The binder covers a stretch of 2-oxo-4-hydroxy-4-carboxy-5-ureidoimidazoline decarboxylase from Chloroflexota made up of a short strand, nearby loops and the faces of adjoining helices. It is a 77-residue minibinder that meets this surface mainly through its own strands. All structures and binding outcomes described here are predictions from modelled interfaces, not measurements.

Target sequence: MDVDTLNALPSEQFLKAIGGPLEGETWLAERVARRRPFTDRDALIAAFEDAIHTASADEKIRLLESHPELAVKVDRELSAASQREQASAGLDRLTPAEYDEFKAQNQAYRARFGFPFVICARENTKHSILAAFRERLTHDRQAEIDGGAREVFKILRLRLLDLIS

Starting binder sequence: RRYRLEGDLFRLNDDDKYVKVASDTIIFNLGTDDQEVEFEFEVDGETETVTIPVNAEASYYMAFHADYLLQAELTEV

Folding the sequences together gives this model.
């Protein structure tokens, strides 16, 4: 799929085409769709970056809440993109100590901030993710809202580079 | 030693989501080396077989198998 195709799609088809990378956050895709046409893939990606950066705190929290926690065994539905990204970071096989630490850190982060921990797994390893947990638990809530939203953009950018030629 | 391997099998749908379709639990003896463990899942009335290498140095496993994803947890009994 290329940018020329995305520029020409009716709005509903644009939202459907871009919805996968966004974990179902159609409001973000709607904002970006209004800025069509884009000159190239970089312009489209920049529009998503701007839309995330200018989002309200509540909207940023919504983006965080739409992303799955790392290294958890869940009982209903998994984002296939997220599972591939987690595997790329080495989260496809964890020692007992690593698995226990992920569970404890996910619980601590959510207890402290009220939203899930989000990090771009494709840019990380299991060791750097655990280090990031420890560092980011020392931050204030607003810093984590903004920093988490930045991590959502990193995830989205890599997914868009894979989707768009 | 004696271990429990609890596996959940997910199938990829048209929305790029894995949806849980089966579960199985295997109890077995595990040594120090990798051991191939075979799940037999019942999916839509048919048996889907997934094999993963397991050892006691890992307690969480994720494996991609065709249109399926396996998530498994190993605990000592």
């Amino acid at each position: 799929m290329d940018v020329d195709t995305l520029n020409a799609l009716p709005s509903e088809q644009f939202l459907k085409a871009i919805g996968g990378p966004l974990e179902g956050e159609t409001w973000l895709a709607e904002r970006v769709a209004r800025r069509r046409p884009f000159t190239d893939r970089d312009a489209l990606i920049a529009a998503f970056e701007d839309a995330i950066h200018t989002a309200s705190a509540d909207e940023k929290i919504r983006l965080l809440e739409s992303h799955p926690e790392l290294a958890v065994k869940v009982d209903r539905e998994l984002s296939a993109a997220s599972q591939r990204e987690q595997a790329s970071a080495g989260l496809d096989r964890l020692t007992p100590a690593e698995y226990d630490e992920f569970k404890a850190q996910n619980q601590a982060y959510r207890a402290r901030f009220g939203f899930p921990f989000v990090i771009c797994a494709r840019e990380n390893t299991k060791h750097s993710i655990l280090a990031a947990f420890r560092e980011r638990l020392t931050h204030d809530r607003q810093a984590e809202i903004d920093g988490g939203a930045r991590e959502v953009f990193k995830i989205l950018r890599l997914r868009l580079l894979d989707l768009i030629s | 030693r004696r271990y429990r391997l609890e596996g959940d099998l997910f199938r990829l749908n048209d929305d790029d989501k894995y949806v849980k379709v089966a579960s199985d639990t295997i109890i077995f003896n595990l040594g120090t080396d990798d051991q191939e463990v075979e799940f037999e899942f019942e999916v839509d009335g048919e048996t889907e077989t997934v094999t993963i290498p397991v050892n006691a140095e890992a307690s969480y496993y994720m494996a991609f198998h065709a249109d399926y994803l396996l998530q498994a947890e190993l605990t000592e009994v």

Each round mutates the binder and compares the result with the parent, the best design up to that point.

Round 1 introduces A66G at a loop position with no stable contact to the target. Predicted binding is improved, and G66 is carried forward. Glycine makes no lasting contact either, so any benefit is presumably indirect, perhaps because it permits backbone angles that suit the loop.

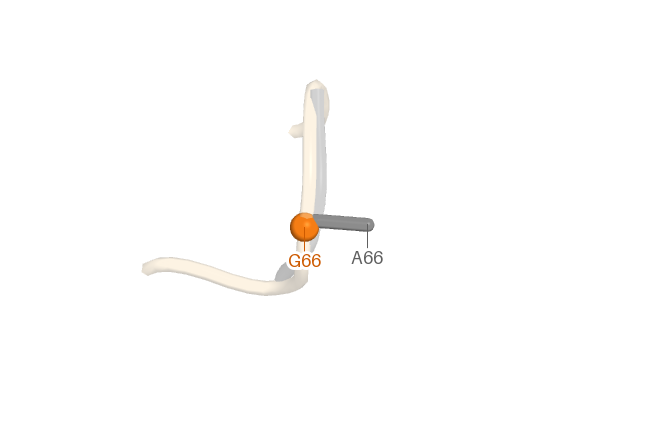
A66G, with the old side chain in gray and the new in orange; target residues, blue in these close-ups, are too distant to appear here. Here and below, any dashes link polar atoms that lie close in one sampled model; the text follows the consensus of the predictions, so the two can differ.

Round 2 tests E73D in strand 6, where the glutamate lies against target K73 and Y99. Predicted binding is unchanged, and the parent stays. The aspartate retains both neighbours, adding a salt bridge to the lysine and a hydrogen bond to the tyrosine. Either length of acidic side chain appears to serve.

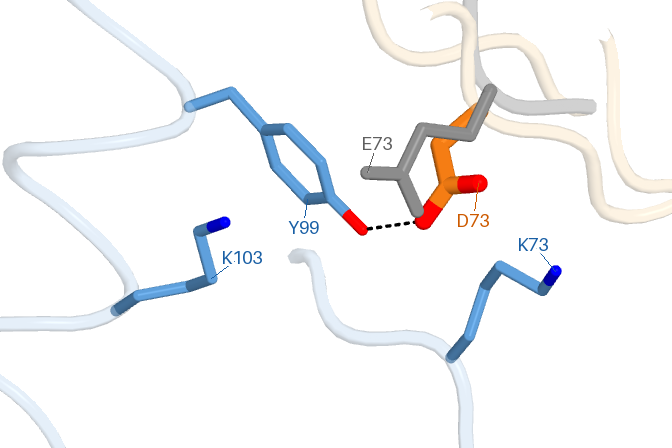
E73D beside target K73, Y99 and K103.

In round 3, K17R replaces a strand 2 lysine that forms a salt bridge with target E23. The modelled interface holds level, and K17 remains. Arginine bridges to both E23 and E77 of the target and touches its L78, while binder D16 loses its salt bridge to target R84. The gains and losses may offset each other.

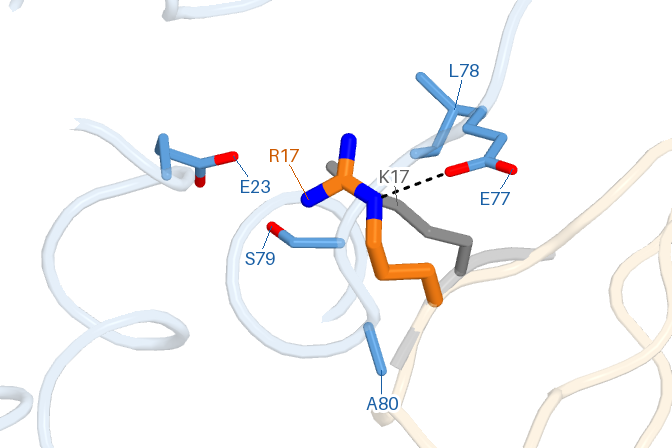
K17R with target E23, E77, L78, S79 and A80.

Round 4 makes S59A in strand 5, where serine rests on target P96 and shares a main-chain hydrogen bond with target L94. Predicted binding stays about the same, so the mutation is set aside. Alanine preserves both contacts and also reaches target Y99, suggesting that the serine hydroxyl is dispensable.

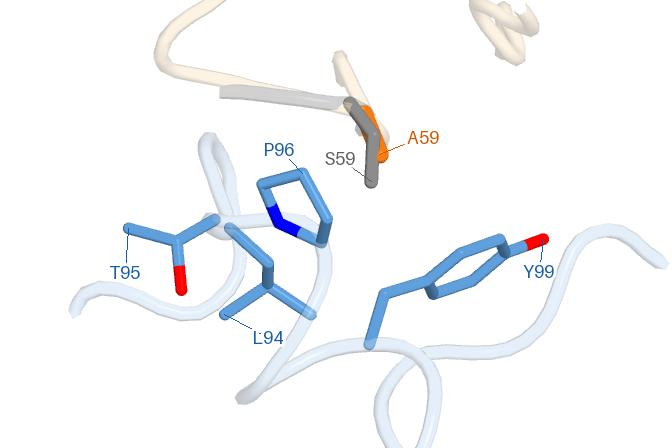
S59A next to target L94, T95, P96 and Y99.

The mutation in round 5 is F64Y, at a strand 5 phenylalanine lying against helical target residues Q83, R84 and A87. The modelled interface deteriorates, and the parent is retained. Tyrosine hydrogen-bonds to the backbone of target Q83 and R84, but the packing disappears. Accommodating the hydroxyl may pull the side chain out of a more useful contact.

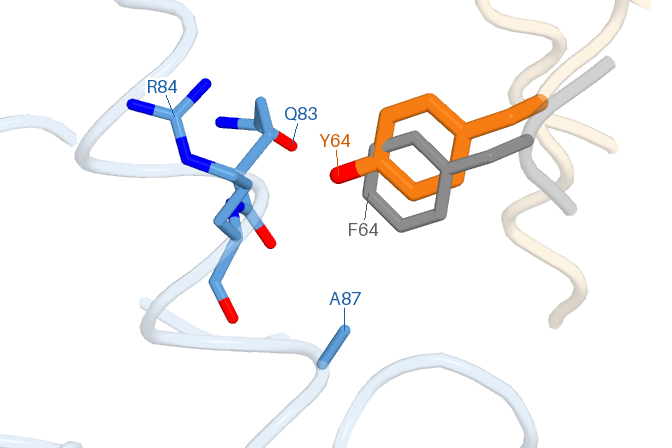
F64Y facing target Q83, R84 and A87.

Round 6 tries F64W, replacing the same ring on target Q83, R84 and A87. Predicted binding is unchanged, and tryptophan is not adopted. It still packs against target Q83 and A87, though not R84, so the larger ring seems to be tolerated without offering an advantage.

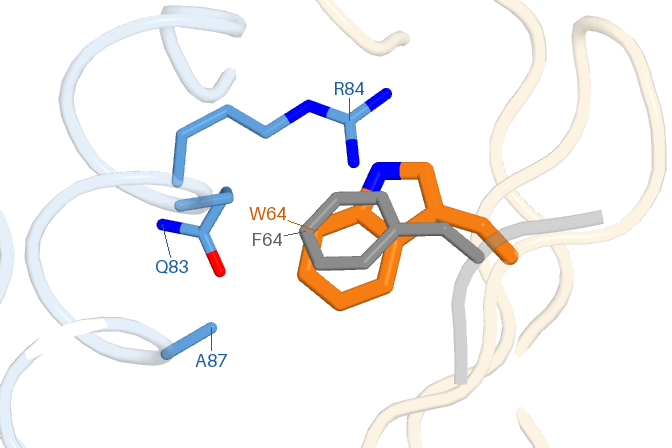
F64W facing target Q83, R84 and A87.

In round 7, Y60R alters a strand 5 tyrosine that sits against target L94 and Y99 and bonds to L94 backbone to backbone. Predicted binding is reduced, and Y60 stays. Arginine keeps these contacts, touches target A71 and hydrogen-bonds to the main chain of target L91. The contacts do not account for the decline, although a flexible, charged side chain may suit this largely nonpolar pocket less well than tyrosine.

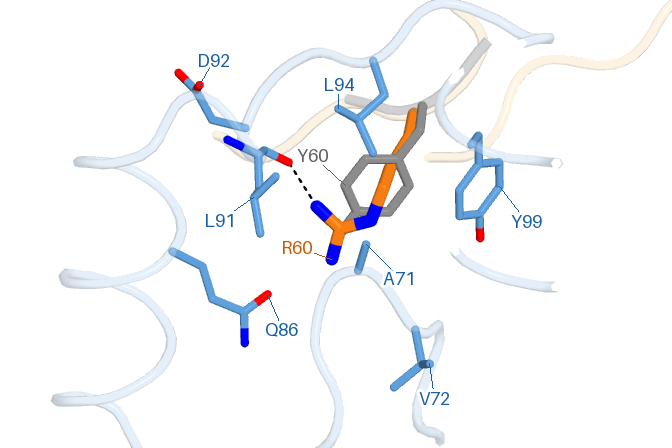
Y60R among target A71, V72, Q86, L91, D92, L94 and Y99.

Round 8 examines E57K at a loop residue that only grazes target L94, T95 and P96. The modelled interface is essentially unaffected, and the parent stands. Lysine is just as peripheral, which probably explains why reversing the charge matters so little.

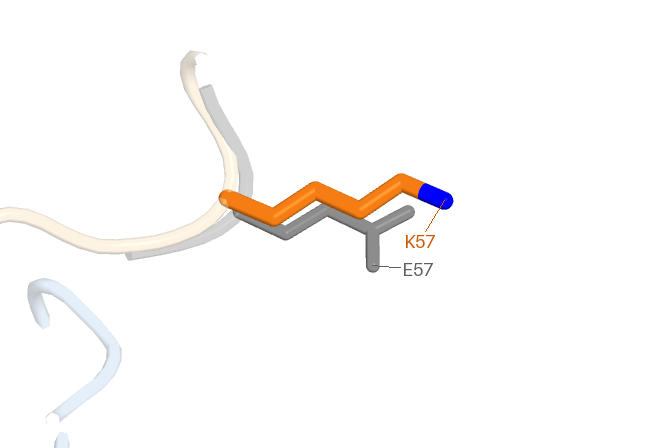
E57K, with no target residue near enough to be drawn.

Round 9 brings M62Q to strand 5, where methionine packs against target Q83 and D92 and pairs with the D92 backbone. The modelled interface deteriorates, so methionine is kept. Glutamine maintains the D92 contacts but exchanges packing on Q83 for hydrogen bonds to its side chain and backbone. These probably fail to repay the cost of stripping water from an amide and giving up a nonpolar contact.

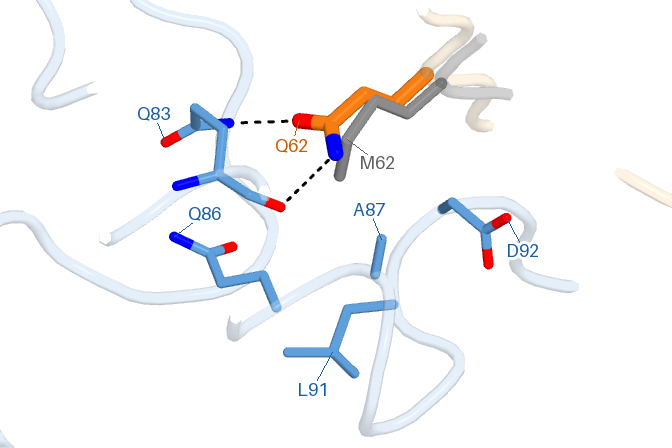
M62Q with target Q83, Q86, A87, L91 and D92.

In round 10, Y61F removes the hydroxyl from a strand 5 ring resting on target R93. Predicted binding is unchanged, and Y61 remains. Phenylalanine lies against the same arginine, implying that the ring is enough for this contact.

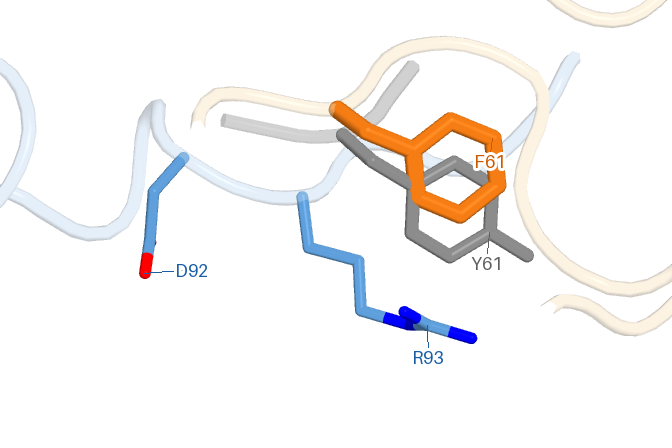
Y61F beside target D92 and R93.

Round 11 applies Y60F to the tyrosine that contacts target L94 and Y99. Predicted binding is reduced, and the mutation is dropped. Phenylalanine keeps that packing and the main-chain bond, and also touches target V72 and K73. With arginine faring worse too, the site appears to prefer the ring and hydroxyl together, although no steady hydrogen bond from the hydroxyl explains why.

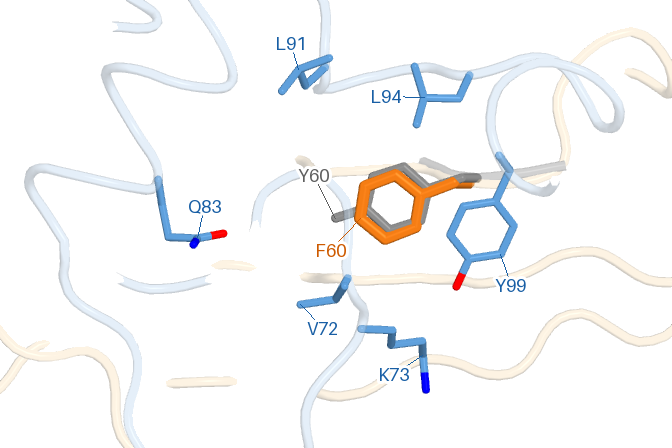
Y60F among target V72, K73, Q83, L91, L94 and Y99.

Round 12 tests F64T, again replacing the phenylalanine on target Q83, R84 and A87. The modelled interface improves, and this design becomes the parent. Threonine touches only Q83, the packing contact shared by phenylalanine and tryptophan but lost with tyrosine. Elsewhere, binder E6 gains a backbone hydrogen bond to target K73, binder F10 shifts from target L78 toward R76, and binder D16 and K17 lose their salt bridges to target R84 and E23. A small, β-branched residue suits a strand and may let the binder settle more favourably.

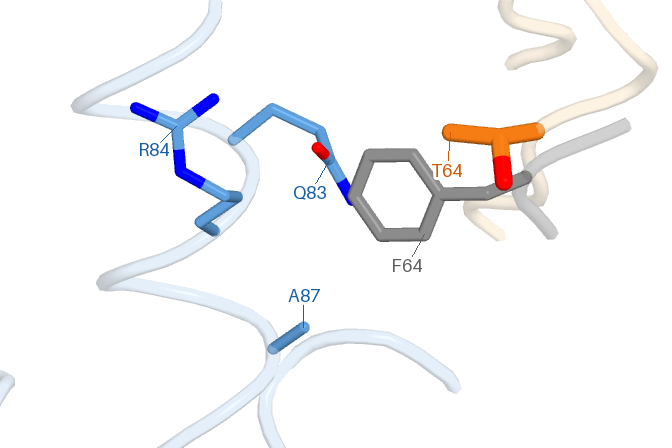
F64T facing target Q83, R84 and A87.

In round 13, K20Y changes a strand 2 lysine that lies against target D75, hydrogen-bonds to its backbone and pairs with the main chain of target R76. Predicted binding holds steady, and K20 stays. Tyrosine gives up D75 and packs on R76 while preserving the main-chain pairing, which may matter more than the side chain.

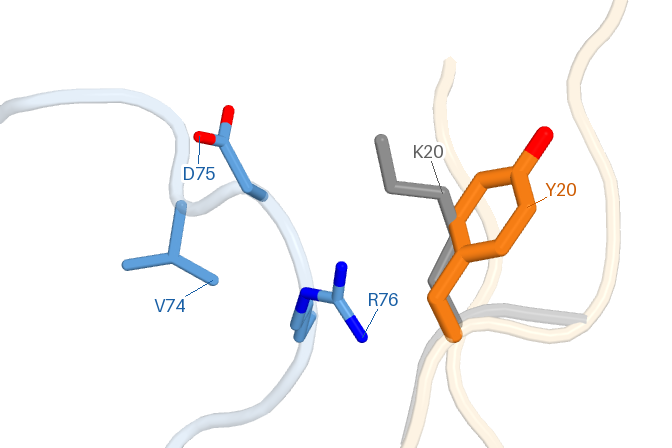
K20Y near target V74, D75 and R76.

Round 14 makes F10W in strand 1, where phenylalanine nestles against target V74, R76 and E77. Predicted binding is sharply reduced, and the parent is retained. Tryptophan keeps V74 and R76 but loses E77, and binder K20 loses both its contacts with target D75 and its backbone bond to R76. The bulkier ring probably pries apart the paired backbones of binder and target.

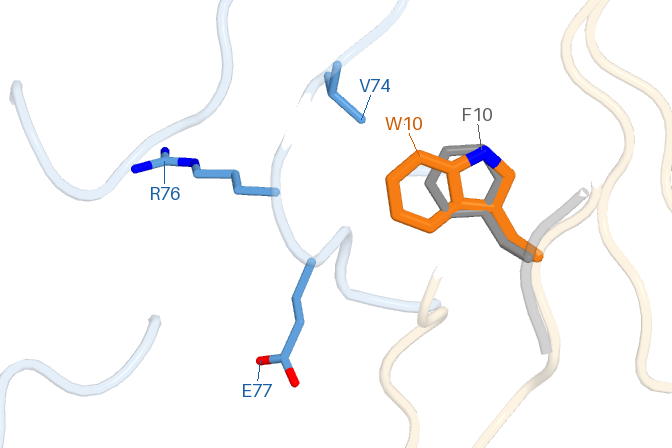
F10W against target V74, R76 and E77.

Round 15 introduces P53I at a strand 4 proline in only marginal contact with target R93. The modelled interface is neither better nor worse, and P53 remains. Isoleucine also just brushes the arginine, so this position seems to contribute little directly.

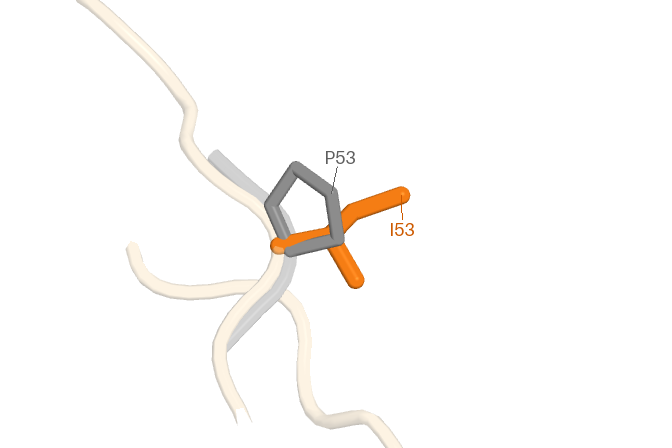
P53I, with no target residue near enough to be drawn.

In round 16, L69A shortens a strand 6 leucine that packs against target Q83. The modelled interface deteriorates, and leucine is kept. Alanine scarcely reaches the glutamine, while binder F10 loses its packing on target R76 and E77. The leucine likely fills space over Q83 and helps to seat the neighbouring contacts.

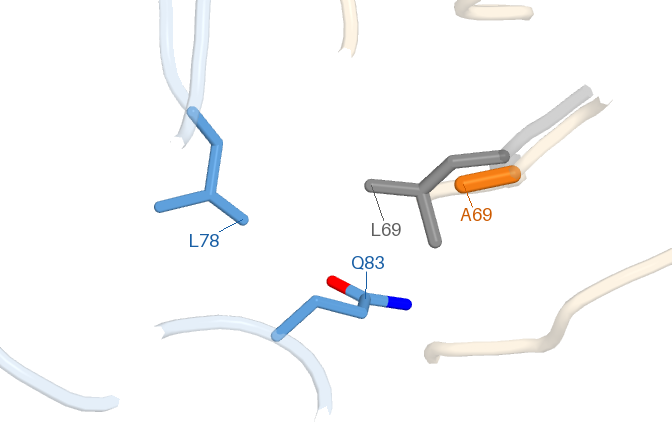
L69A near target L78 and Q83.

Round 17 tries N13K at a strand 1 position with no persistent target contact. Predicted binding is unchanged, and the parent stays. Lysine finds no partner either, consistent with a position outside the interface.

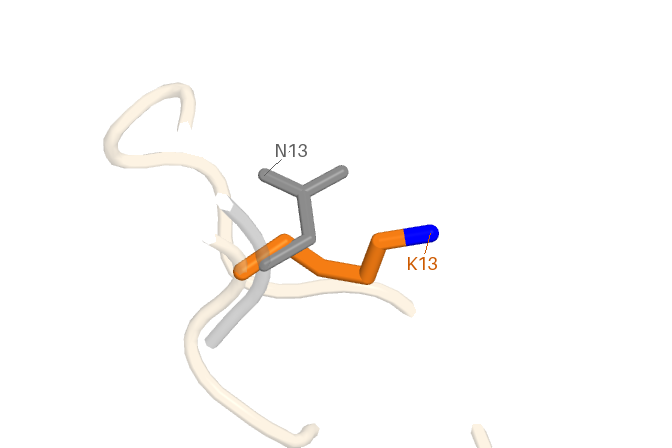
N13K, with no target residue near enough to be drawn.

The best design overall is that of round 12, carrying A66G+F64T. Its predicted binding is greatly improved over the start, and its interface is modelled with confidence.

Final binder sequence: RRYRLEGDLFRLNDDDKYVKVASDTIIFNLGTDDQEVEFEFEVDGETETVTIPVNAEASYYMATHGDYLLQAELTEV

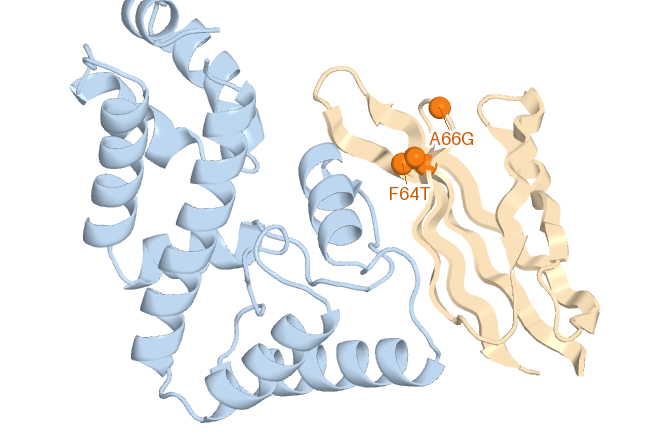
The final complex, with the target in pale blue, the binder in pale orange and the side chains that differ from the start as orange spheres.

Against this target, the predictions favor a binder anchored by main-chain pairing along two segments. Binder D16, Y18 and K20 pair with target A80, L78 and R76, while binder S59, Y60 and M62 pair with target L94 and D92. Binder Q71 also hydrogen-bonds to the backbone of target V72 and V74, and acidic binder residues 8 and 73 complement target K73 and K103, although these roles are little tested.

Among binder side chains, the predictions favor phenylalanine at 10 against target V74, R76 and E77, and tyrosine at 60 against target L94 and Y99. Around target Q83 they favor packing, from methionine at 62, leucine at 69 and a compact threonine at 64, with glycine at 66 in the adjoining loop. Binder positions 13, 17, 20, 53, 57, 59, 61 and 73 tolerate the substitutions tried. The changes to avoid are extra bulk at 10 above all, arginine or phenylalanine at 60, truncation at 69, and trading packing on target Q83 for hydrogen bonds, as glutamine at 62 and tyrosine at 64 do.